Biochemist: What surface of the target does this nanobody cover?

Structural biologist: A largely helical face of a conserved domain protein from Paenibacillus, where charged and polar side chains mix with hydrophobic ones. Every structure and outcome we discuss is computed, not measured.

Biochemist: The target sequence is: MLVKWLEPVIESECEEINDQLLHNENGEVYSSVITIIKKNVNLDENESYELENCFLVAIRNAVEVSYRKGLIDGISIYRK

The starting binder is: EVQLVESGGGLVQPGGSLTLSCAASGFSVRLNPMAWYRQAPGKKRELVAGIGISGITKYMDSVKGRFTISRDNAKNSVYLQMNSLRAEDTAVYYCATERVPYGETYPVWGQGTLVTVSS

Folding the sequences together gives this model.
């Protein structure tokens, strides 16, 4: 478990990574998914909202888990 | 520090309008879904409206056509325009975002702003 004072830094870095992953104009996966959702006539507003949120949550969770794991592993290597 | 500060609540007559504001700090509303919830005395907190980062919105059935959620990324703020207010809209209104550390959802709430619709 990481020290408590690192939490604001971890949150800031993860938010920056999420910004880079979501802010891509070249038809990246996120933009492609949103386009499909918005154009799907079989989805109502609630379904579209939930799909976008599910995808966003998956991205954010993967970023935070991976960042924390990488930080822990890096600390372990440094200490050895 | 993540903070949400709601404002704009007050006393209004039925049929009236109010605009609620939510100023966010410590995170970007551009990168996070935002929502308004409300809680009337003795009731569970319920979702009123949500807005995704792409601008997709949703509303609870009883407020559709009367309430509008919006976001201003430049001001890092979220708004709820409430029209045609009814007595049953009386509640404390909360601005919220969802944070997801390690696969757990942590909603972040403001302190709330009271809306009273009184005949």
């Amino acid at each position: 478990m990481l020290v408590k004072w690192l939490e604001p830094v971890i949150e800031s870095e993860c938010e920056e990574i999420n910004d880079q992953l979501l802010h891509n104009e070249n038809g990246e996966v996120y933009s492609s998914v949103i386009t499909i959702i918005k154009k799907n006539v079989n989805l109502d507003e609630n379904e579209s909202y939930e799909l976008e949120n599910c995808f966003l949550v998956a991205i954010r969770n993967a970023v935070e888990v991976s960042y924390r794991k990488g930080l822990i592993d890096g600390i372990s290597i440094y200490r050895k | 520090e993540v903070q949400l500060v709601e404002s704009g609540g007050g006393l209004v007559q039925p049929g009236g309008s109010l605009t609620l504001s939510c100023a966010a700090s410590g995170f970007s509303v551009r990168l996070n879904p935002m929502a308004w919830y409300r809680q009337a005395p003795g009731k569970k907190r319920e979702l009123v409206a949500g807005i995704g980062i792409s601008g997709i919105t949703k509303y609870m059935d009883s407020v559709k056509g009367r309430f509008t959620i919006s976001r201003d990324n430049a001001k890092n703020s979220v708004y709820l325009q409430m029209n045609s207010l009814r007595a049953e809209d009386t509640a404390v209104y909360y601005c919220a975002t969802e944070r997801v550390p390690y696969g757990e959802t942590y909603p972040v709430w403001g302190q709330g702003t009271l809306v009273t619709v009184s005949s």

Numbering runs sequentially along each chain, with no antibody scheme, and all substitutions are in the binder. Each variant is built on and compared with the incumbent, the best design so far.

In CDR1, Arg30 forms a salt bridge with target Asp19; in CDR2, Ile53 rests against target Leu22, Tyr30 and Leu56. Is binding better with glycine in place of Arg30 and threonine in place of Ile53, or not?

Structural biologist: It's predicted to be worse, and no reliable pose emerges. Losing either the charge pair or the hydrophobic cover could be responsible.

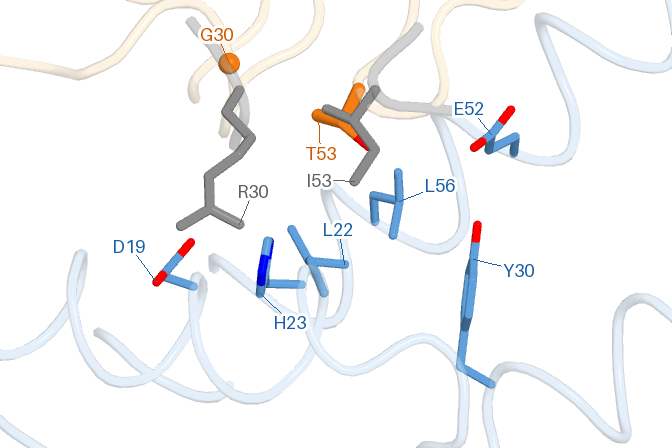
Glycine in place of Arg30 and threonine in place of Ile53 near target Asp19, Leu22 and Leu56, with old side chains gray, new ones orange and target residues blue. Dashes in these pictures mark polar contacts in a single prediction; a bond that most other predictions lack is treated as absent in the text.

Biochemist: Binder Gly52 grazes target Tyr49 and Glu52, while Tyr102 in CDR3 lies against target Val65 and Arg68. What happens with glutamine in place of Gly52 and phenylalanine in place of Tyr102?

Structural biologist: Predicted binding decreases. Without a dependable pose, I can only suggest that glutamine is too long or that the tyrosine hydroxyl matters.

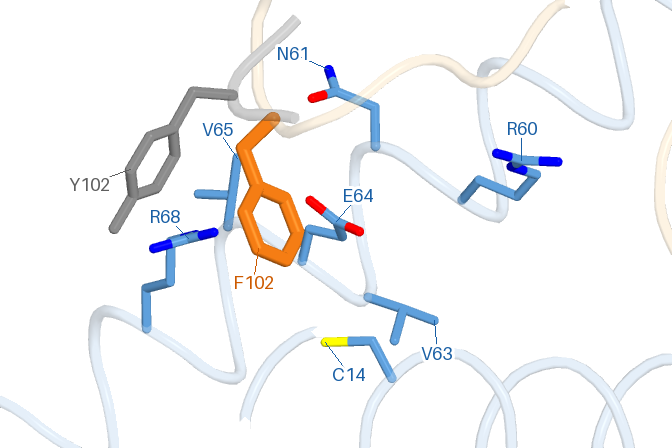
Phenylalanine in place of Tyr102, laid onto the earlier design's pose, near target Val65 and Arg68.

Biochemist: Ser54 in CDR2 touches target Ile34 and hydrogen-bonds to target Glu52, with backbone bonds to that glutamate and target Lys38. Is aspartate in place of Ser54 a gain or a loss?

Structural biologist: Seemingly a large loss, by prediction. The binder finds no convincing placement, plausibly because the new carboxylate repels target Glu52.

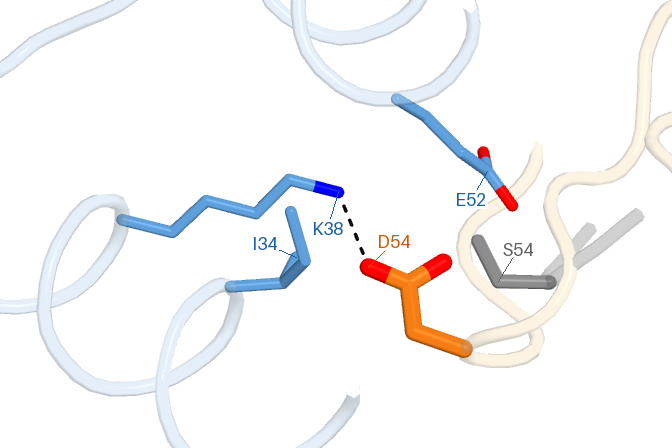
Aspartate in place of Ser54, near target Ile34, Lys38 and Glu52.

Biochemist: Ser28 in CDR1 has a backbone hydrogen bond to target Glu15, and binder Tyr102 meets target Val65 and Arg68. Is threonine in place of Ser28, with leucine in place of Tyr102, an improvement?

Structural biologist: No; modelled binding is neither better nor worse, so the start remains the incumbent. Threonine only brushes target Glu15, while leucine meets target Glu64 and Val65. The aromatic ring may be dispensable.

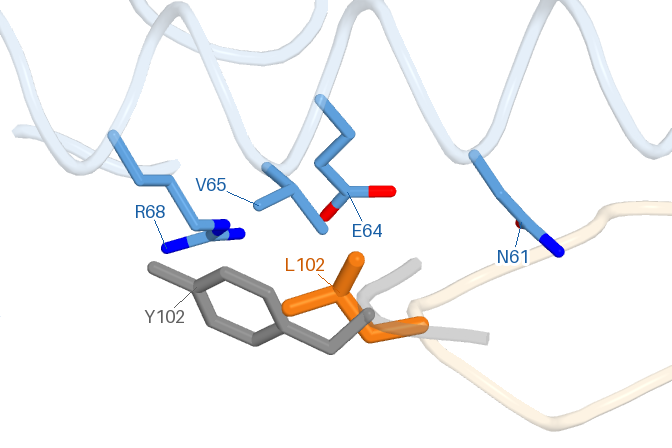
Leucine in place of Tyr102, near target Glu64, Val65 and Arg68.

Biochemist: In CDR1, Gly26 has no lasting contact, and Pro33 leans on target Asn53 and Leu56. Is binding better with serine in place of Gly26 and threonine in place of Pro33?

Structural biologist: Better, yes, as computed, and both carry forward. Serine scarcely reaches target Glu15; threonine sits against target Tyr49 and Asn53, hydrogen-bonding to the latter. That bond may be the benefit, though the substitutions aren't separated.

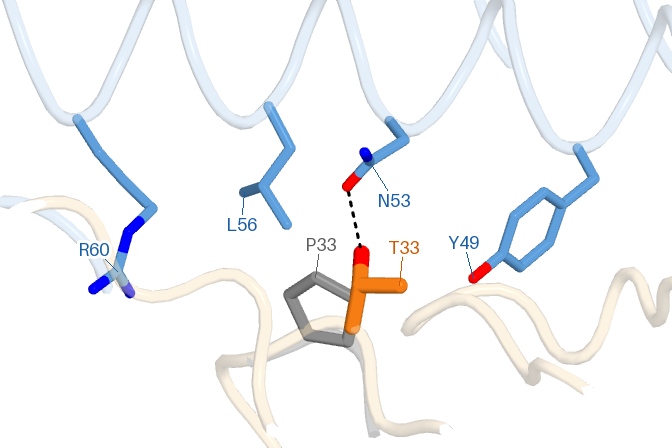
Threonine in place of Pro33, near target Tyr49, Asn53 and Leu56.

Biochemist: Binder Thr33 now holds target Asn53, and Glu98 in CDR3 skims target Asn53 and Val57. What happens with glycine in place of Thr33 and arginine in place of Glu98?

Structural biologist: Binding is expected to decrease. Glycine keeps no stable contact, and arginine's packing against target Asn53 apparently cannot compensate.

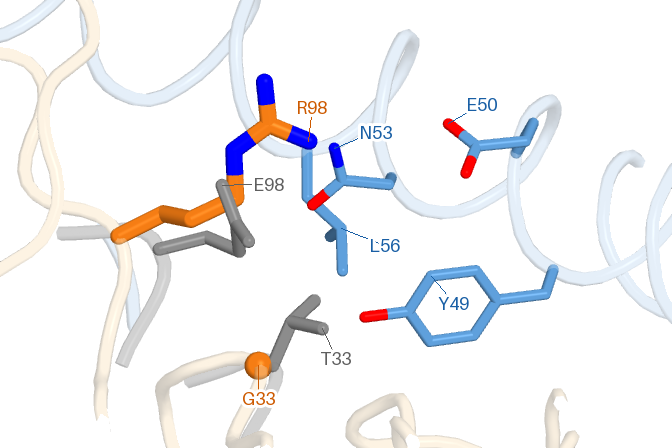
Glycine in place of Thr33 and arginine in place of Glu98, near target Tyr49 and Asn53.

Biochemist: Lys58 in CDR2 lies along target Asn46 and Tyr49 and pairs with target Glu50. Is methionine in place of Lys58 a gain or a loss?

Structural biologist: A predicted wash, so lysine stays. Methionine preserves the packing without the salt bridge, and neighbouring binder contacts with target Tyr30, Ile34 and Lys38 lapse. The contacts don't explain why this costs so little.

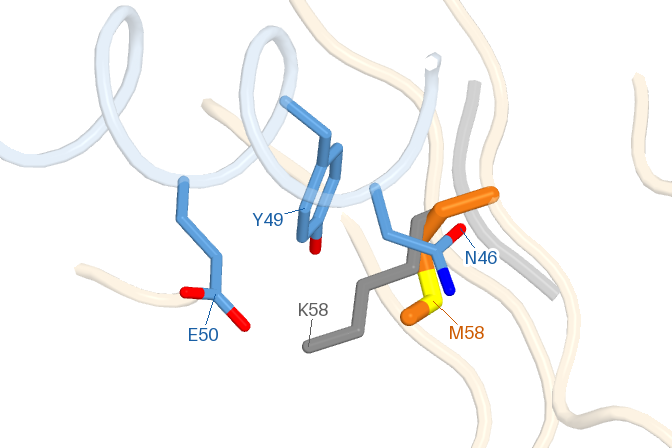
Methionine in place of Lys58, near target Asn46, Tyr49 and Glu50.

Biochemist: Leu31 in CDR1 presses against target Glu15 and Asp19. Does serine in place of Leu31 improve binding?

Structural biologist: Yes, a predicted improvement, and the new incumbent. Serine hydrogen-bonds to target Asp19 and His23, with a backbone bond to target Arg60. Binder Phe27 also gains contact with target Glu15, and binder Arg30 with target His23. A small hydroxyl probably suits this polar patch better than a greasy branch.

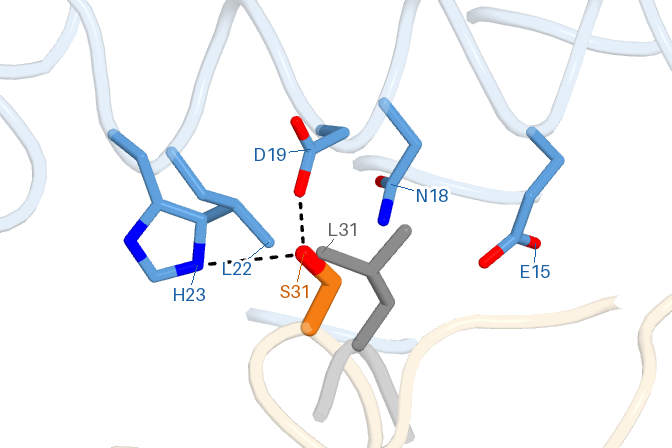
Serine in place of Leu31, near target Glu15, Asp19 and His23.

Biochemist: Binder Ser28 now just brushes target Glu15, while binder Thr33 engages target Tyr49 and Asn53. Is binding better with lysine in place of Ser28 and tyrosine in place of Thr33?

Structural biologist: No, it's computed to be worse. Yet lysine forms a salt bridge with target Asp19, and tyrosine hydrogen-bonds to target Glu52 and the backbone of target Tyr49 and Asn53. These contacts don't explain the decline; perhaps accommodating the ring carries a cost.

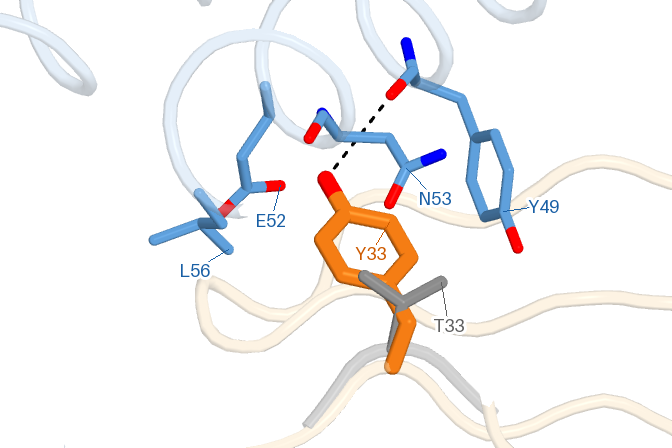
Tyrosine in place of Thr33, near target Tyr49, Glu52, Asn53 and Leu56.

Biochemist: Binder Ser31 bonds to target Asp19, His23 and Arg60. What happens with phenylalanine in place of Ser31?

Structural biologist: Predicted binding falls sharply. The ring settles against target Leu22 and His23, but serine's hydrogen bonds vanish, and binder Arg30 loses its hold on target Asp19 and His23. Bulk here seems to dislodge the neighbour too.

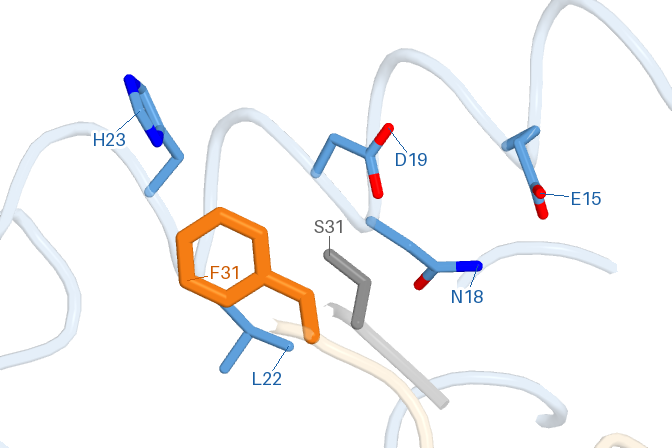
Phenylalanine in place of Ser31, near target Asp19, Leu22 and His23.

Biochemist: Binder Arg30 holds target Asp19 and His23, and binder Thr33 meets target Tyr49 and Asn53. Is serine in place of Arg30, with tyrosine in place of Thr33, a gain or a loss?

Structural biologist: A large predicted loss, with no trustworthy pose. Removing the salt bridge while adding bulk may unseat CDR1.

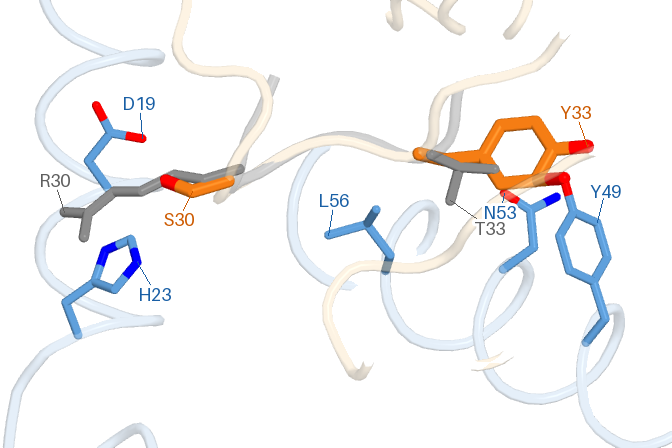
Serine in place of Arg30 and tyrosine in place of Thr33, near target Asp19, His23 and Asn53.

Biochemist: Binder Ser54 sits among target Ile34, Lys38 and Glu52; Thr105 in CDR3 hardly reaches target Val57. Is lysine in place of Ser54, with valine in place of Thr105, an improvement?

Structural biologist: No, a modelled regression. Lysine reaches the target's Tyr30 and Ser31 but retains only the backbone bond to target Glu52, and valine makes no persistent contact. Lysine may be too long for serine's niche.

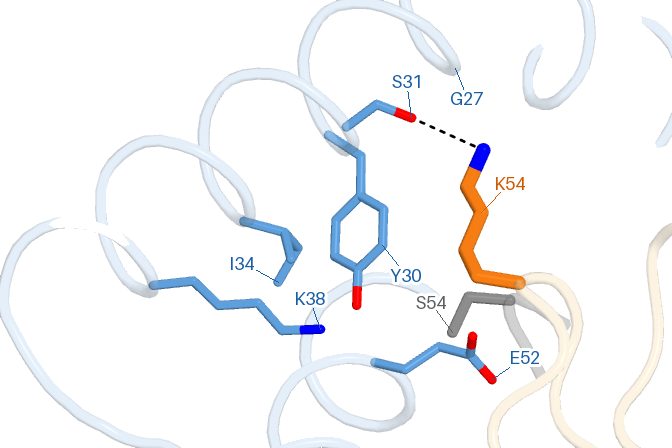
Lysine in place of Ser54, near target Tyr30, Ser31 and Glu52.

Biochemist: In CDR1, Phe27 rests on target Glu15, and Asn32 hydrogen-bonds to target Arg60. Is binding better with asparagine in place of Phe27 and methionine in place of Asn32?

Structural biologist: It's expected to be worse. The new asparagine loses contact, methionine merely lies against target Arg60, and other hydrogen bonds lapse, including binder Ser31's to target Asp19. The loop's polar network probably loosens.

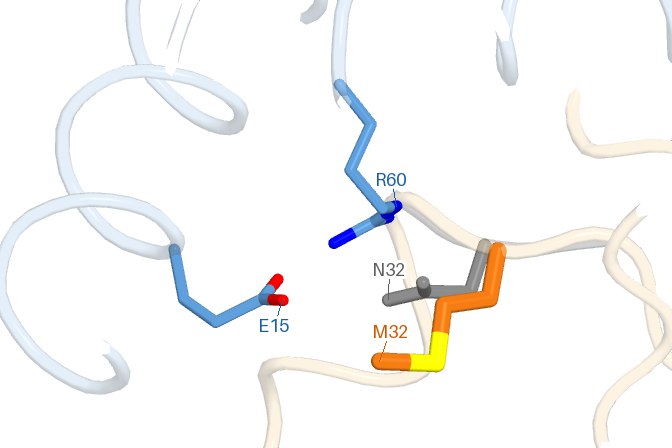
Methionine in place of Asn32, near target Glu15 and Arg60.

Biochemist: Binder Arg30 and Ser31 both engage target Asp19 and His23. What happens with serine in place of Arg30 and glycine in place of Ser31?

Structural biologist: Computed binding drops steeply, and the pose is uncertain. Trimming both side chains likely leaves little to grip that patch.

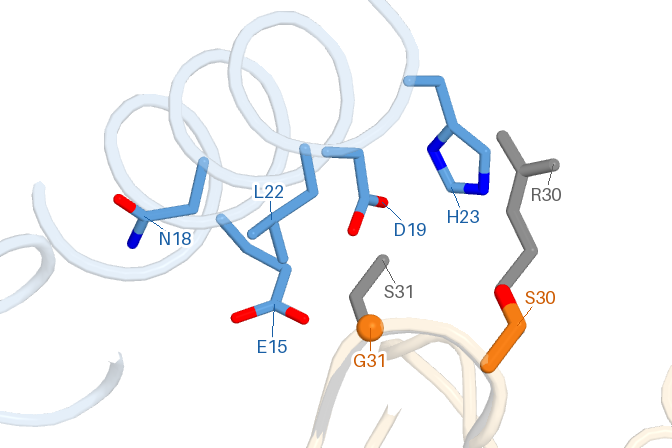
Serine in place of Arg30 and glycine in place of Ser31, near target Asp19 and His23.

Biochemist: Ile51 in CDR2 only grazes target Tyr49. Is methionine in place of Ile51 a gain or a loss?

Structural biologist: Seemingly neither, by prediction, so isoleucine stays. Methionine's contact is equally faint, suggesting this side chain contributes little to the interface.

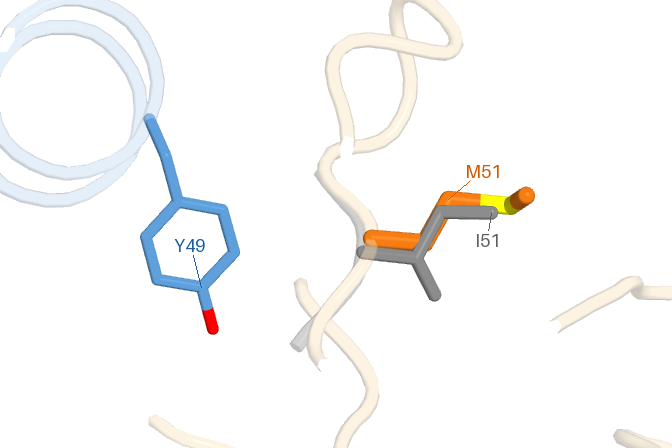
Methionine in place of Ile51, near target Tyr49.

Biochemist: Binder Gly52 skims target Tyr49 and Glu52. Binder Ile53 covers target Leu22, Tyr30 and Leu56, with a backbone bond to target Glu52. Is threonine in place of Gly52, with valine in place of Ile53, an improvement?

Structural biologist: Yes, a predicted improvement, and both join the incumbent. Threonine nestles against target Tyr49 and Glu52, hydrogen-bonding to the glutamate, while valine keeps the contacts with both leucines. The pair plausibly fills a gap while preserving hydrophobic cover.

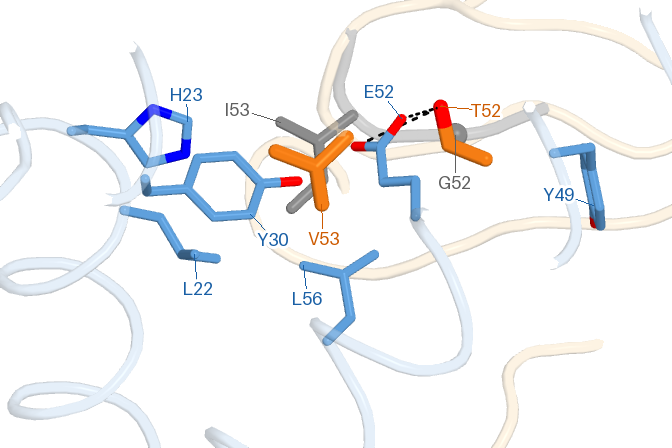
Threonine in place of Gly52 and valine in place of Ile53, near target Leu22, Tyr49, Glu52 and Leu56.

Biochemist: Gly50 in CDR2 scarcely meets target Tyr49, and binder Ser54 still contacts target Ile34, Lys38 and Glu52. Is binding better with leucine in place of Gly50 and glycine in place of Ser54?

Structural biologist: No, it's predicted to be far worse. Leucine presses on target Tyr49, glycine keeps only the backbone bond to target Glu52, and binder Thr33 loses target Asn53. Crowding and the missing hydroxyl could both contribute.

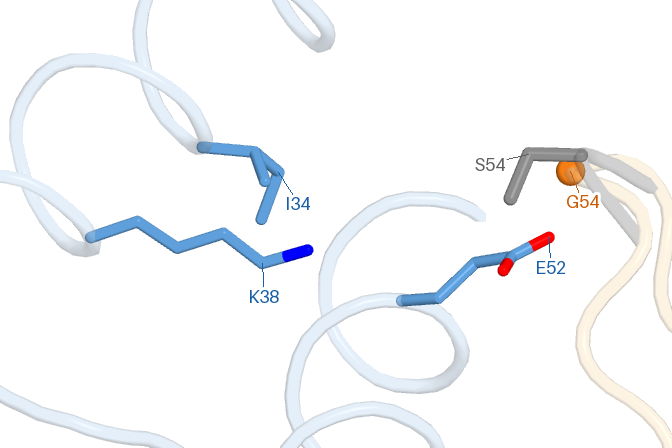
Glycine in place of Ser54, near target Ile34, Lys38 and Glu52.

Biochemist: Binder Gly50 skirts target Tyr49, while binder Thr52 touches that ring and bonds to target Glu52. What happens with arginine in place of Gly50 and leucine in place of Thr52?

Structural biologist: Modelled binding decreases greatly. Both lean on target Tyr49, but leucine cannot supply threonine's hydrogen bond, and binder Thr33 again loses target Asn53. Extra bulk here may push CDR1 out of position.

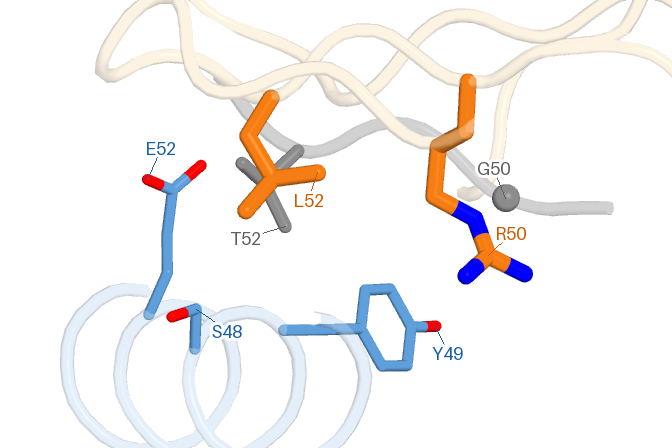
Arginine in place of Gly50 and leucine in place of Thr52, near target Tyr49 and Glu52.

Biochemist: Binder Ser54 touches target Ile34 and bonds to target Lys38 and Glu52; Thr57 in CDR2 brushes target Glu45 and Tyr49. Is arginine in place of Ser54, with tyrosine in place of Thr57, a gain or a loss?

Structural biologist: A large computed loss. Arginine lies against target Tyr30 and Glu52 without serine's side-chain bond, tyrosine remains peripheral, and binder Ile56 loses target Lys38. A complementary charge apparently cannot replace a close fit, though tyrosine may share the blame.

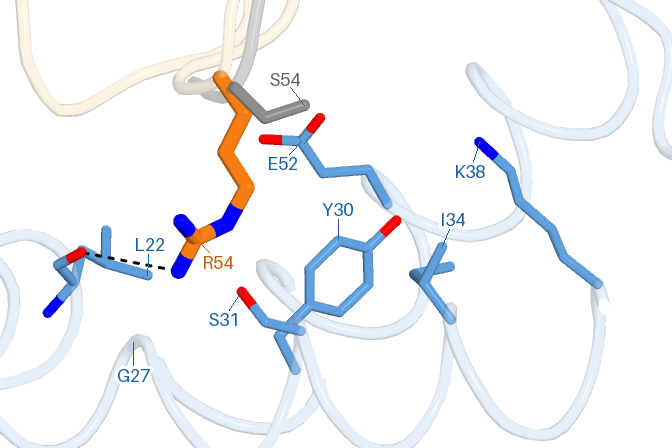
Arginine in place of Ser54, near target Tyr30, Lys38 and Glu52.

Biochemist: Which design is best overall?

Structural biologist: The one carrying Ser26, Ser31, Thr33, Thr52 and Val53. It is predicted to bind far better than the start, with moderate confidence in its interface.

Its sequence is: EVQLVESGGGLVQPGGSLTLSCAASSFSVRSNTMAWYRQAPGKKRELVAGITVSGITKYMDSVKGRFTISRDNAKNSVYLQMNSLRAEDTAVYYCATERVPYGETYPVWGQGTLVTVSS

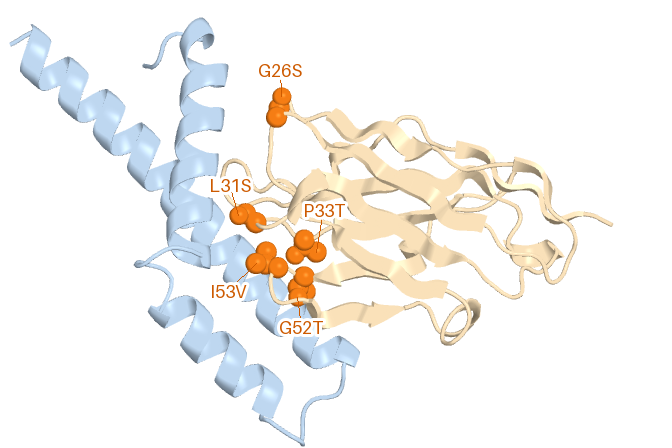
The final complex, with the target pale blue, the binder pale orange and side chains that differ from the start as orange spheres.

Biochemist: So what does this target want from a binder?

Structural biologist: The predictions favor small hydroxyl side chains on the binder: Ser31 facing target Asp19 and His23, Thr33 facing target Asn53, and Thr52 and Ser54 facing target Glu52. The serines have the clearest support, from single substitutions.

Around them, the favored binder keeps a positive Arg30 for target Asp19, a polar Asn32 for target Arg60, and a hydrophobic Val53 for target Leu22 and Leu56. Its Ile56 and Val100 add packing, though neither is varied. Binder positions 51, 58 and 102 appear more tolerant.

The predictions argue against bulk at binder positions 31, 33 and 50, long side chains at 52, charge at 54, and cutting the hydrogen-bonding residues back to glycine. A close polar fit seems to matter more than extra contact.